# Swapping residues in a minibinder for NTF2-related export protein

The target is the NTF2-related export protein from Clupeocephala.

Target sequence: MACEKEIWQKIGEGFVQEYYNQFDNTNRVALGNLYSTDACLTWEGSPFQGREAITGKLANLPFKRIKHIITEQDFQPTIDSCVLIMVFGQLQVDDDPPMAFHQVFMLKNVNCAWACTNDVFRLGIHNIPV

Starting binder: QRENIKKELKAILEARLRVAKAIYRALLEAYQEAREAIRNGDEDVDEGEYERVVAALAKIQRQIRSFQQLLEDLDDDDDDDEDFDDFLAFDHDQ

The predicted pose of the binder on its target:
Amino acid sequence: MACEKEIWQKIGEGFVQEYYNQFDNTNRVALGNLYSTDACLTWEGSPFQGREAITGKLANLPFKRIKHIITEQDFQPTIDSCVLIMVFGQLQVDDDPPMAFHQVFMLKNVNCAWACTNDVFRLGIHNIPV
Amino acid sequence: QRENIKKELKAILEARLRVAKAIYRALLEAYQEAREAIRNGDEDVDEGEYERVVAALAKIQRQIRSFQQLLEDLDDDDDDDEDFDDFLAFDHDQ
Repeated sequence: MACEKEIWQKIGEGFVQEYYNQFDNTNRVALGNLYSTDACLTWEGSPFQGREAITGKLANLPFKRIKHIITEQDFQPTIDSCVLIMVFGQLQVDDDPPMAFHQVFMLKNVNCAWACTNDVFRLGIHNIPV
Repeated sequence: QRENIKKELKAILEARLRVAKAIYRALLEAYQEAREAIRNGDEDVDEGEYERVVAALAKIQRQIRSFQQLLEDLDDDDDDDEDFDDFLAFDHDQ
């Protein structure tokens, strides 16, 4: 069913657009409401299990301003009717130079609502000590 | 306890309603592109894909209405809430 990819793509696009809008421009503390109750976020290798832990992590990120600029997005339907999303882009925290990032979301329709069940975030780190 | 659960549910529904509206806008864009292609006589338009987009729009619209109804129902249960409205707002010029 190759024709289904456009619908999944539009679902993913809508989610990504609103996710980063809430992250950057409105209320980052409320982002936890987009995650399912038992969702998991892995942030730079550290796991945060459940909506409450995820909300706490996002709310306590140490910056005043952030802007995400998305350069590429990829979308796949899964065999269990979820939407896998991969995002590549740059983010700028406060007045710091932009940094590359990538982020993976899994969306599931639960009780007629699309919610994130899995989220993996990584910065592109270029100056890792050896 | 019950009030904290209602507040949390309202916040979840409101956040997800915003996402549902964003999905609706993305699907509407796909619909409009297909309609424009048909208007321009483009025979590459896949009729099955057009019908699937229409169905997805109808589904997301139903989900949005369902969210709005649930939010309204939660507000009705709060008629006695301390978020007592300004009785004076009804009092301004008509």

All structures and binding effects here are model predictions, and experiments might show something different.

## A15G

What happens when Ala15, in the binder's first helix, becomes glycine? Predicted binding is reduced. Alanine rests against the target's Asn33, whereas the glycine candidate cannot be placed reliably. Losing the methyl group probably costs both that contact and some helix stability. The starting design remains the running best.

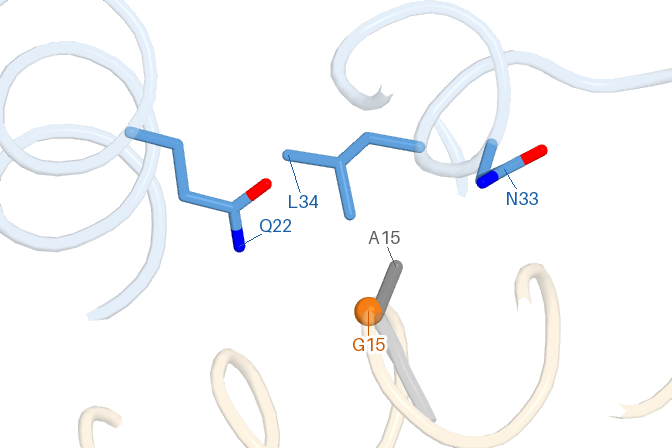
A15G beside the target's Gln22, Asn33 and Leu34, with the old side chain in gray, the new one in orange and target residues in blue. The close-ups each come from a single predicted structure, whose polar contacts are dashed; a bond that most other predictions lack is treated as absent in the text.

## D91Y

How does tyrosine fare in place of Asp91, in the third helix? Computed binding goes up, and this candidate becomes the running best. Neither side chain touches the target steadily, so the effect may be indirect. Elsewhere, binder Ala15 meets target Leu34 and binder Asp93 meets target Asn111, while binder Arg16 loses touch with target Ala113.

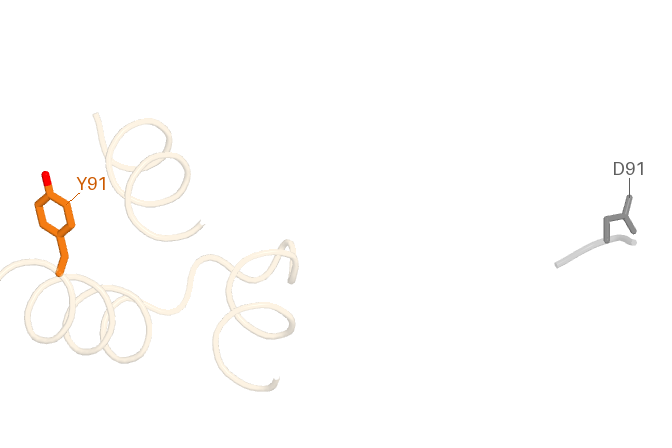
D91Y, with the old binder laid onto the new pose and no target residue near enough to draw.

## A26D/E33M

What comes of adding a negative charge at position 26 of the first helix and removing one at 33? Predicted binding is far weaker, and both swaps are dropped. Binder Ala26 lies against target Lys10, binder Glu33 has no steady partner, and the candidate has no dependable placement. Aspartate might seem to suit a lysine, but it forms helices poorly and is costly to bury. Either swap could be responsible.

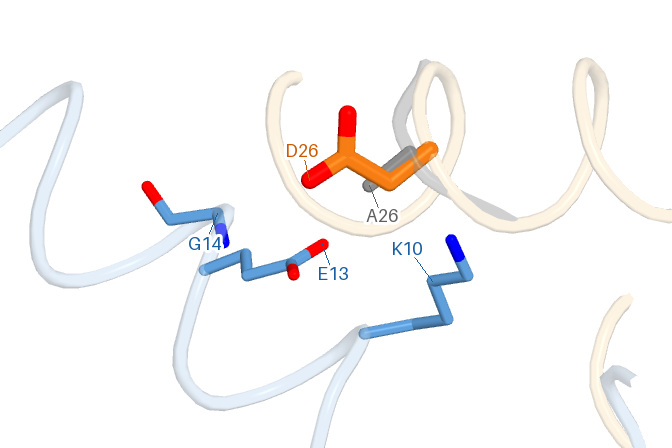
A26D near the target's Lys10, Glu13 and Gly14.

## A26N/Q94M

What about asparagine at 26, together with methionine at the binder's tail? Predicted affinity is higher, and both swaps are kept. Asn26 preserves the contact with target Lys10 and adds hydrogen bonds to that residue's backbone and to target Gln17. Unlike aspartate, its neutral amide can donate hydrogen bonds as well as accept them. Binder Gln94 only grazes the target, whereas Met94 bonds through its backbone to target Arg51. The credit cannot be divided.

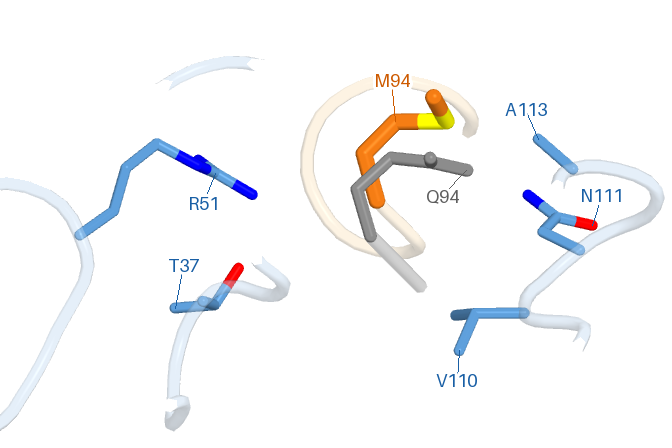
Q94M with the target's Thr37, Arg51, Val110, Asn111 and Ala113.

## A22P

How does the first helix respond to proline at 22? Computed binding goes down, so alanine stays. Both residues sit against target Gly14, but the salt bridge from binder Arg18 to target Glu18 disappears. Proline lacks the backbone hydrogen that a helix needs, and may distort the preceding turn.

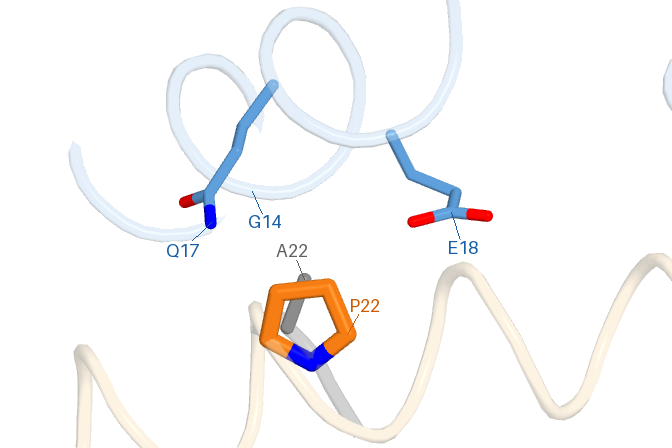
A22P facing the target's Gly14, Gln17 and Glu18.

## F90L

Does it matter whether the third helix carries phenylalanine or leucine at 90? Predicted binding is essentially unchanged, and the swap is not adopted. Leucine settles against target Asn111, which phenylalanine only brushes, but the closer fit brings no evident benefit.

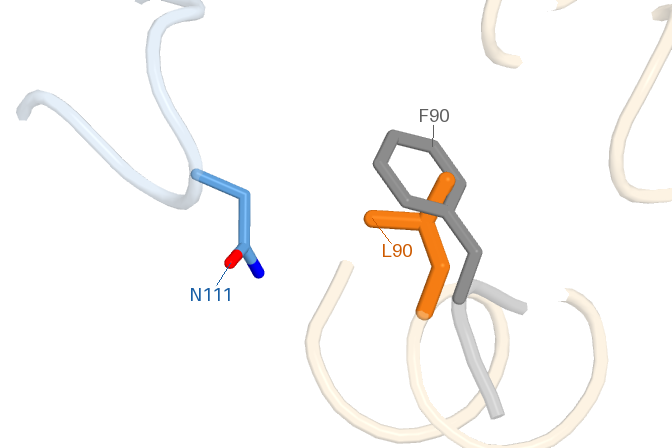
F90L next to the target's Asn111.

## V19A/A22E

What follows from a smaller residue at 19 and an acid at 22, both in the first helix? Predicted affinity is much lower, and the running best stands. Binder Val19 nestles among target Phe15, Glu18 and Leu34, and binder Ala22 covers target Gly14; the candidate finds no reliable pose. Alanine may leave a hydrophobic gap, and glutamate may repel target Glu18, though neither effect is isolated.

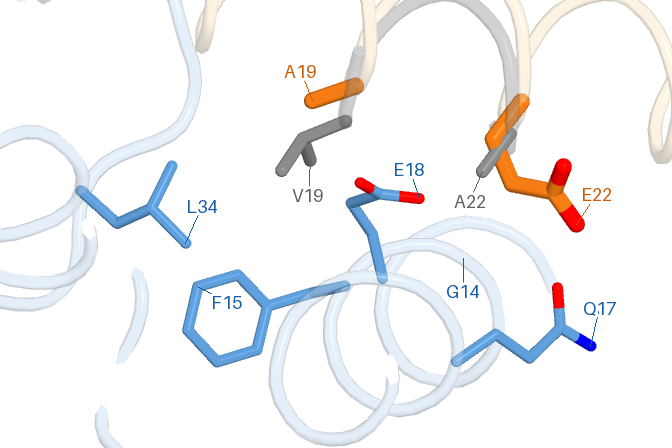
V19A/A22E laid onto the earlier design's pose, with the target's Gly14, Phe15, Gln17, Glu18 and Leu34.

## F67L

What does leucine do in place of Phe67, in the second helix? Predicted binding is improved, giving a new running best. Either side chain contacts target Ala113. With leucine, however, binder Gln63 gains a hydrogen bond to target Asn109, and the backbone of binder His92 gains one to target Thr37. The smaller side chain may let neighboring parts of the binder settle closer.

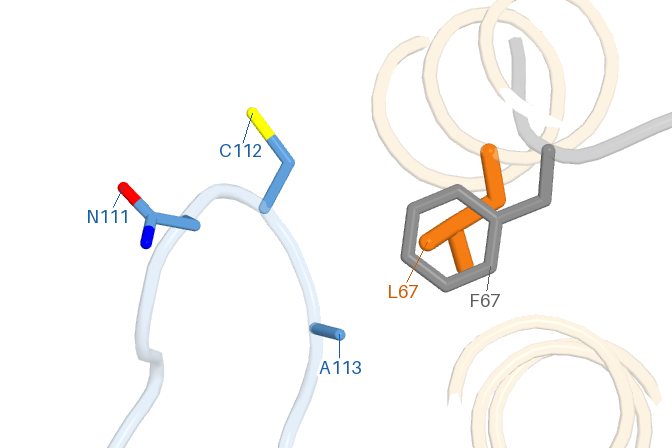
F67L beside the target's Asn111, Cys112 and Ala113.

## R16Q/I23W/N26Y/Q63G

What is the effect of these swaps across the first two helices? Computed binding goes down sharply, and none is retained. In the running best, Arg16 bonds to the backbone of target Asn33 and Tyr35, and Ile23 fits against target Ile11 and Trp114. Binder Asn26 bonds to the backbone of target Lys10, and binder Gln63 to target Asn109. The candidate's position is too uncertain to assign contacts. Bulky rings may crowd the interface while the other swaps remove hydrogen bonds, but no single culprit can be named.

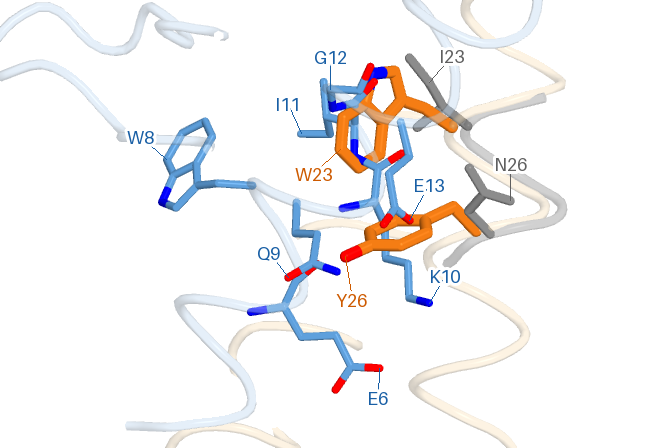
I23W/N26Y laid onto the earlier design's pose, with the target's Glu6 and Trp8 through Glu13.

## E29D

What if Glu29 in the first helix is shortened to aspartate? Predicted affinity stays about level, so glutamate remains. Its faint contact with target Lys10 vanishes and appears to matter little. Elsewhere, binder Arg52 meets target Cys3, and binder Glu33 is no longer near the like charge of target Glu6.

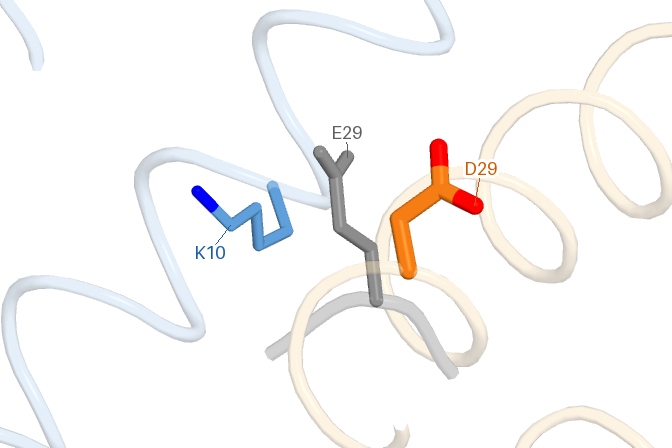
E29D near the target's Lys10.

## R18F/L67F

How does the binder fare with phenylalanine at both 18 and 67? Predicted binding is weaker, and the pair is set aside. Binder Phe18 touches target Glu18 as arginine does, but cannot complement its charge. Phe67 still meets target Ala113, yet the hydrogen bonds to target Asn109 and Thr37 that came with leucine are gone. This mirrors F67L, so the reversal could explain the loss without R18F.

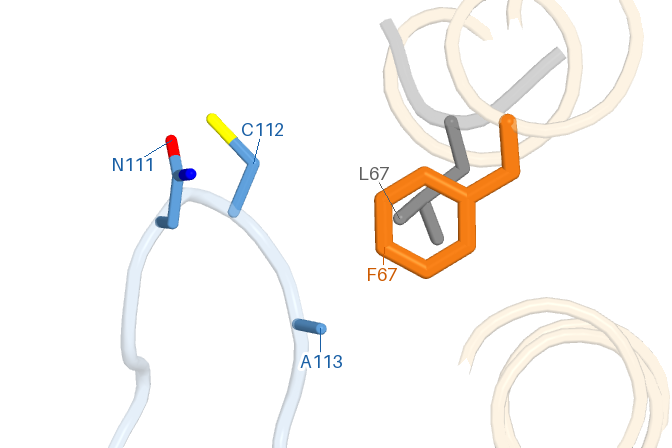
L67F with the target's Asn111, Cys112 and Ala113.

## N26L

What changes when Asn26 gives way to the similarly sized, nonpolar leucine? Computed binding holds roughly steady, and asparagine stays. Leucine gives up the hydrogen bond to the backbone of target Lys10, but lies against both Lys10 and Glu13. Added packing may compensate, which suggests that the bond is dispensable.

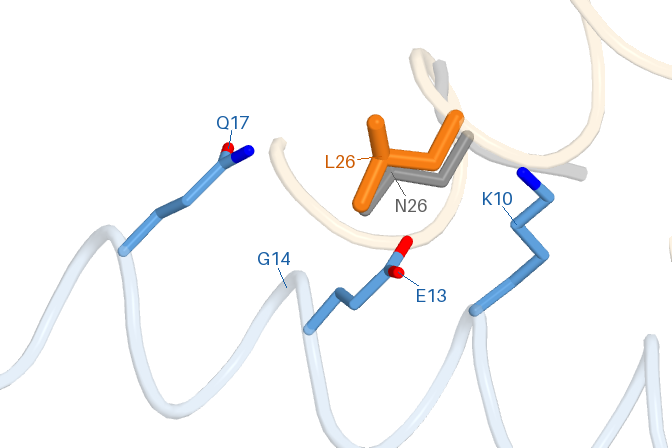
N26L among the target's Lys10, Glu13, Gly14 and Gln17.

## A22G/A30Q

What results from replacing two first-helix alanines with glycine and glutamine? Predicted binding is reduced, and neither swap goes forward. Binder Gly22 scarcely reaches target Gly14. Binder Gln30 keeps alanine's contact with target Lys10, loses the one with Glu6 and bonds to the backbone of target Lys5. Poorer packing and a looser helix at 22 could outweigh that bond, although glutamine may also contribute to the loss.

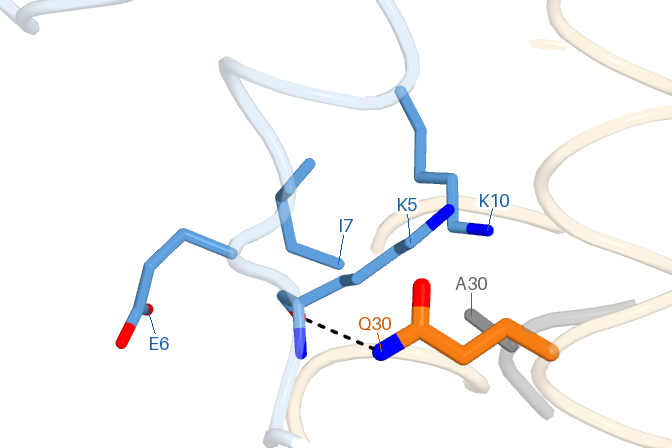
A30Q beside the target's Lys5, Glu6, Ile7 and Lys10.

## L71I/F90L

What happens when F90L is paired with isoleucine at 71, in the second helix? Predicted affinity is higher, and the pair joins the running best. Binder position 71 has no steady target contact before or after, and position 90 touches target Asn111 either way. Binder Met94 now reaches Asn111 too. Since F90L alone is neutral in an earlier design, L71I or the combination may matter, but the contacts explain little.

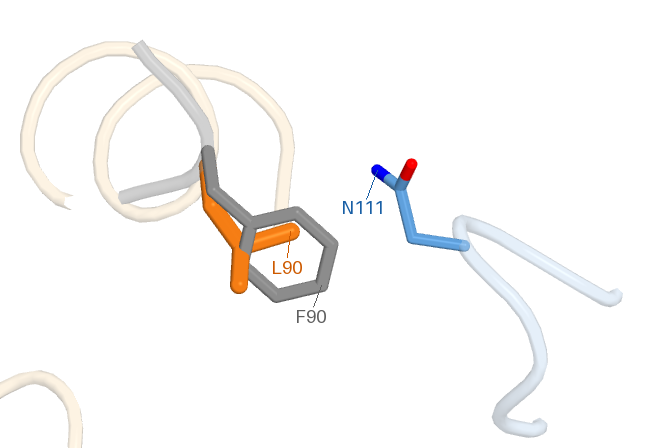
F90L alongside the target's Asn111.

## A34Y

What does tyrosine bring in place of Ala34, late in the first helix? Predicted binding is about unchanged, so the running best is kept. Alanine has no steady target contact, whereas tyrosine reaches far enough to hydrogen-bond with target Glu6. An exposed bond like this may be worth little more than the bonds to water it replaces.

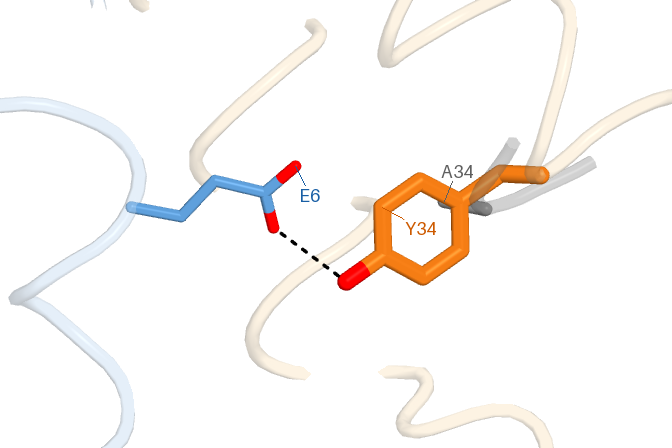
A34Y with the target's Glu6.

## A22R/A30L/A34Y/E49D

How does A34Y fare with two more first-helix swaps and a shorter acid in the second helix? Computed binding goes up, and all four swaps are adopted. Binder Arg22 still covers target Gly14, but also stretches along Gln17 and forms a salt bridge with Glu18. Binder Leu30 leans on target Glu6 and Lys10, which alanine only skims in the running best. Binder Tyr34 again bonds to target Glu6, and binder Asp49 keeps glutamate's contact with target Cys3. As A34Y alone changes little, Arg22 and Leu30 are plausible sources of the gain, though neither is tested separately.

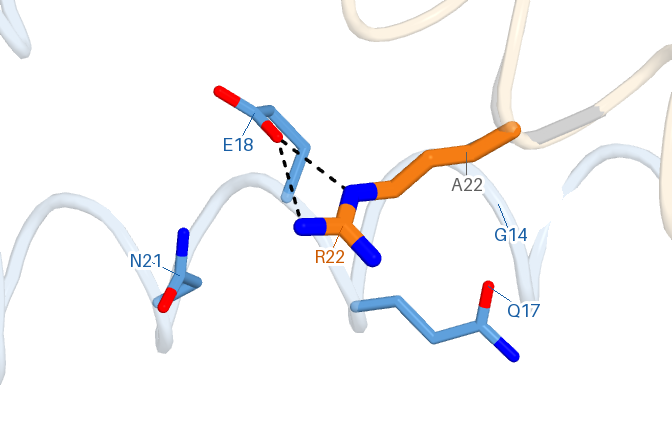
A22R facing the target's Gly14, Gln17, Glu18 and Asn21.

## What the predictions favor

This last candidate is the best overall, with a confidently modelled interface and far stronger predicted binding than the starting design.

Final binder: QRENIKKELKAILEARLRVAKRIYRNLLELYQEYREAIRNGDEDVDEGDYERVVAALAKIQRQIRSLQQLIEDLDDDDDDDEDFDDFLALYHDM

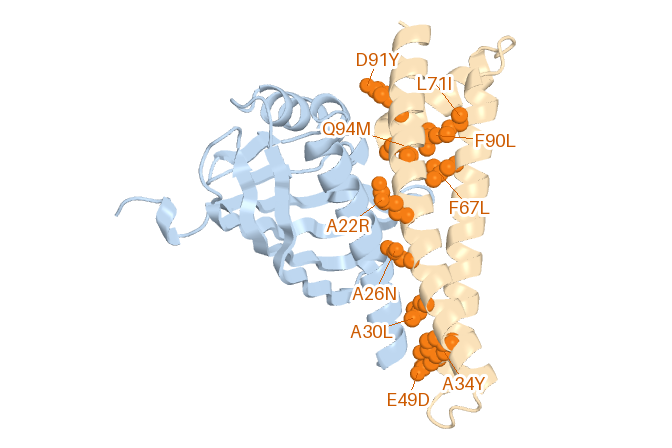
The whole final complex, with the target in pale blue, the binder in pale orange and side chains that differ from the start as orange spheres.

The predictions favor an intact first helix lying along the target's N-terminal helix. Binder Val19 and Ile23 supply medium-sized hydrophobic side chains for target Phe15, Ile11 and Trp114, while binder Leu27, Val53 and Ala56 cover target Ile7. Binder Ala15 sits against target Asn33, and binder Arg16 bonds to the backbone nearby. Arginines at binder positions 18 and 22 complement target Glu18. Beside target Lys10, position 26 accepts asparagine or leucine, and position 30 accommodates leucine.

In the binder's second helix, leucine is preferred to phenylalanine at 67, opposite target Ala113, with Gln63 bonding to target Asn109. The binder's tail adds backbone hydrogen bonds to target Thr37 and Arg51. Tyrosine at 91 is favored despite having no steady contact.

The clearest things to avoid are glycine at 15 and proline at 22. Glycine or glutamate at 22, alanine at 19, aspartate at 26 and large rings at 23 or 26 are also suspect, though each is seen only alongside other swaps.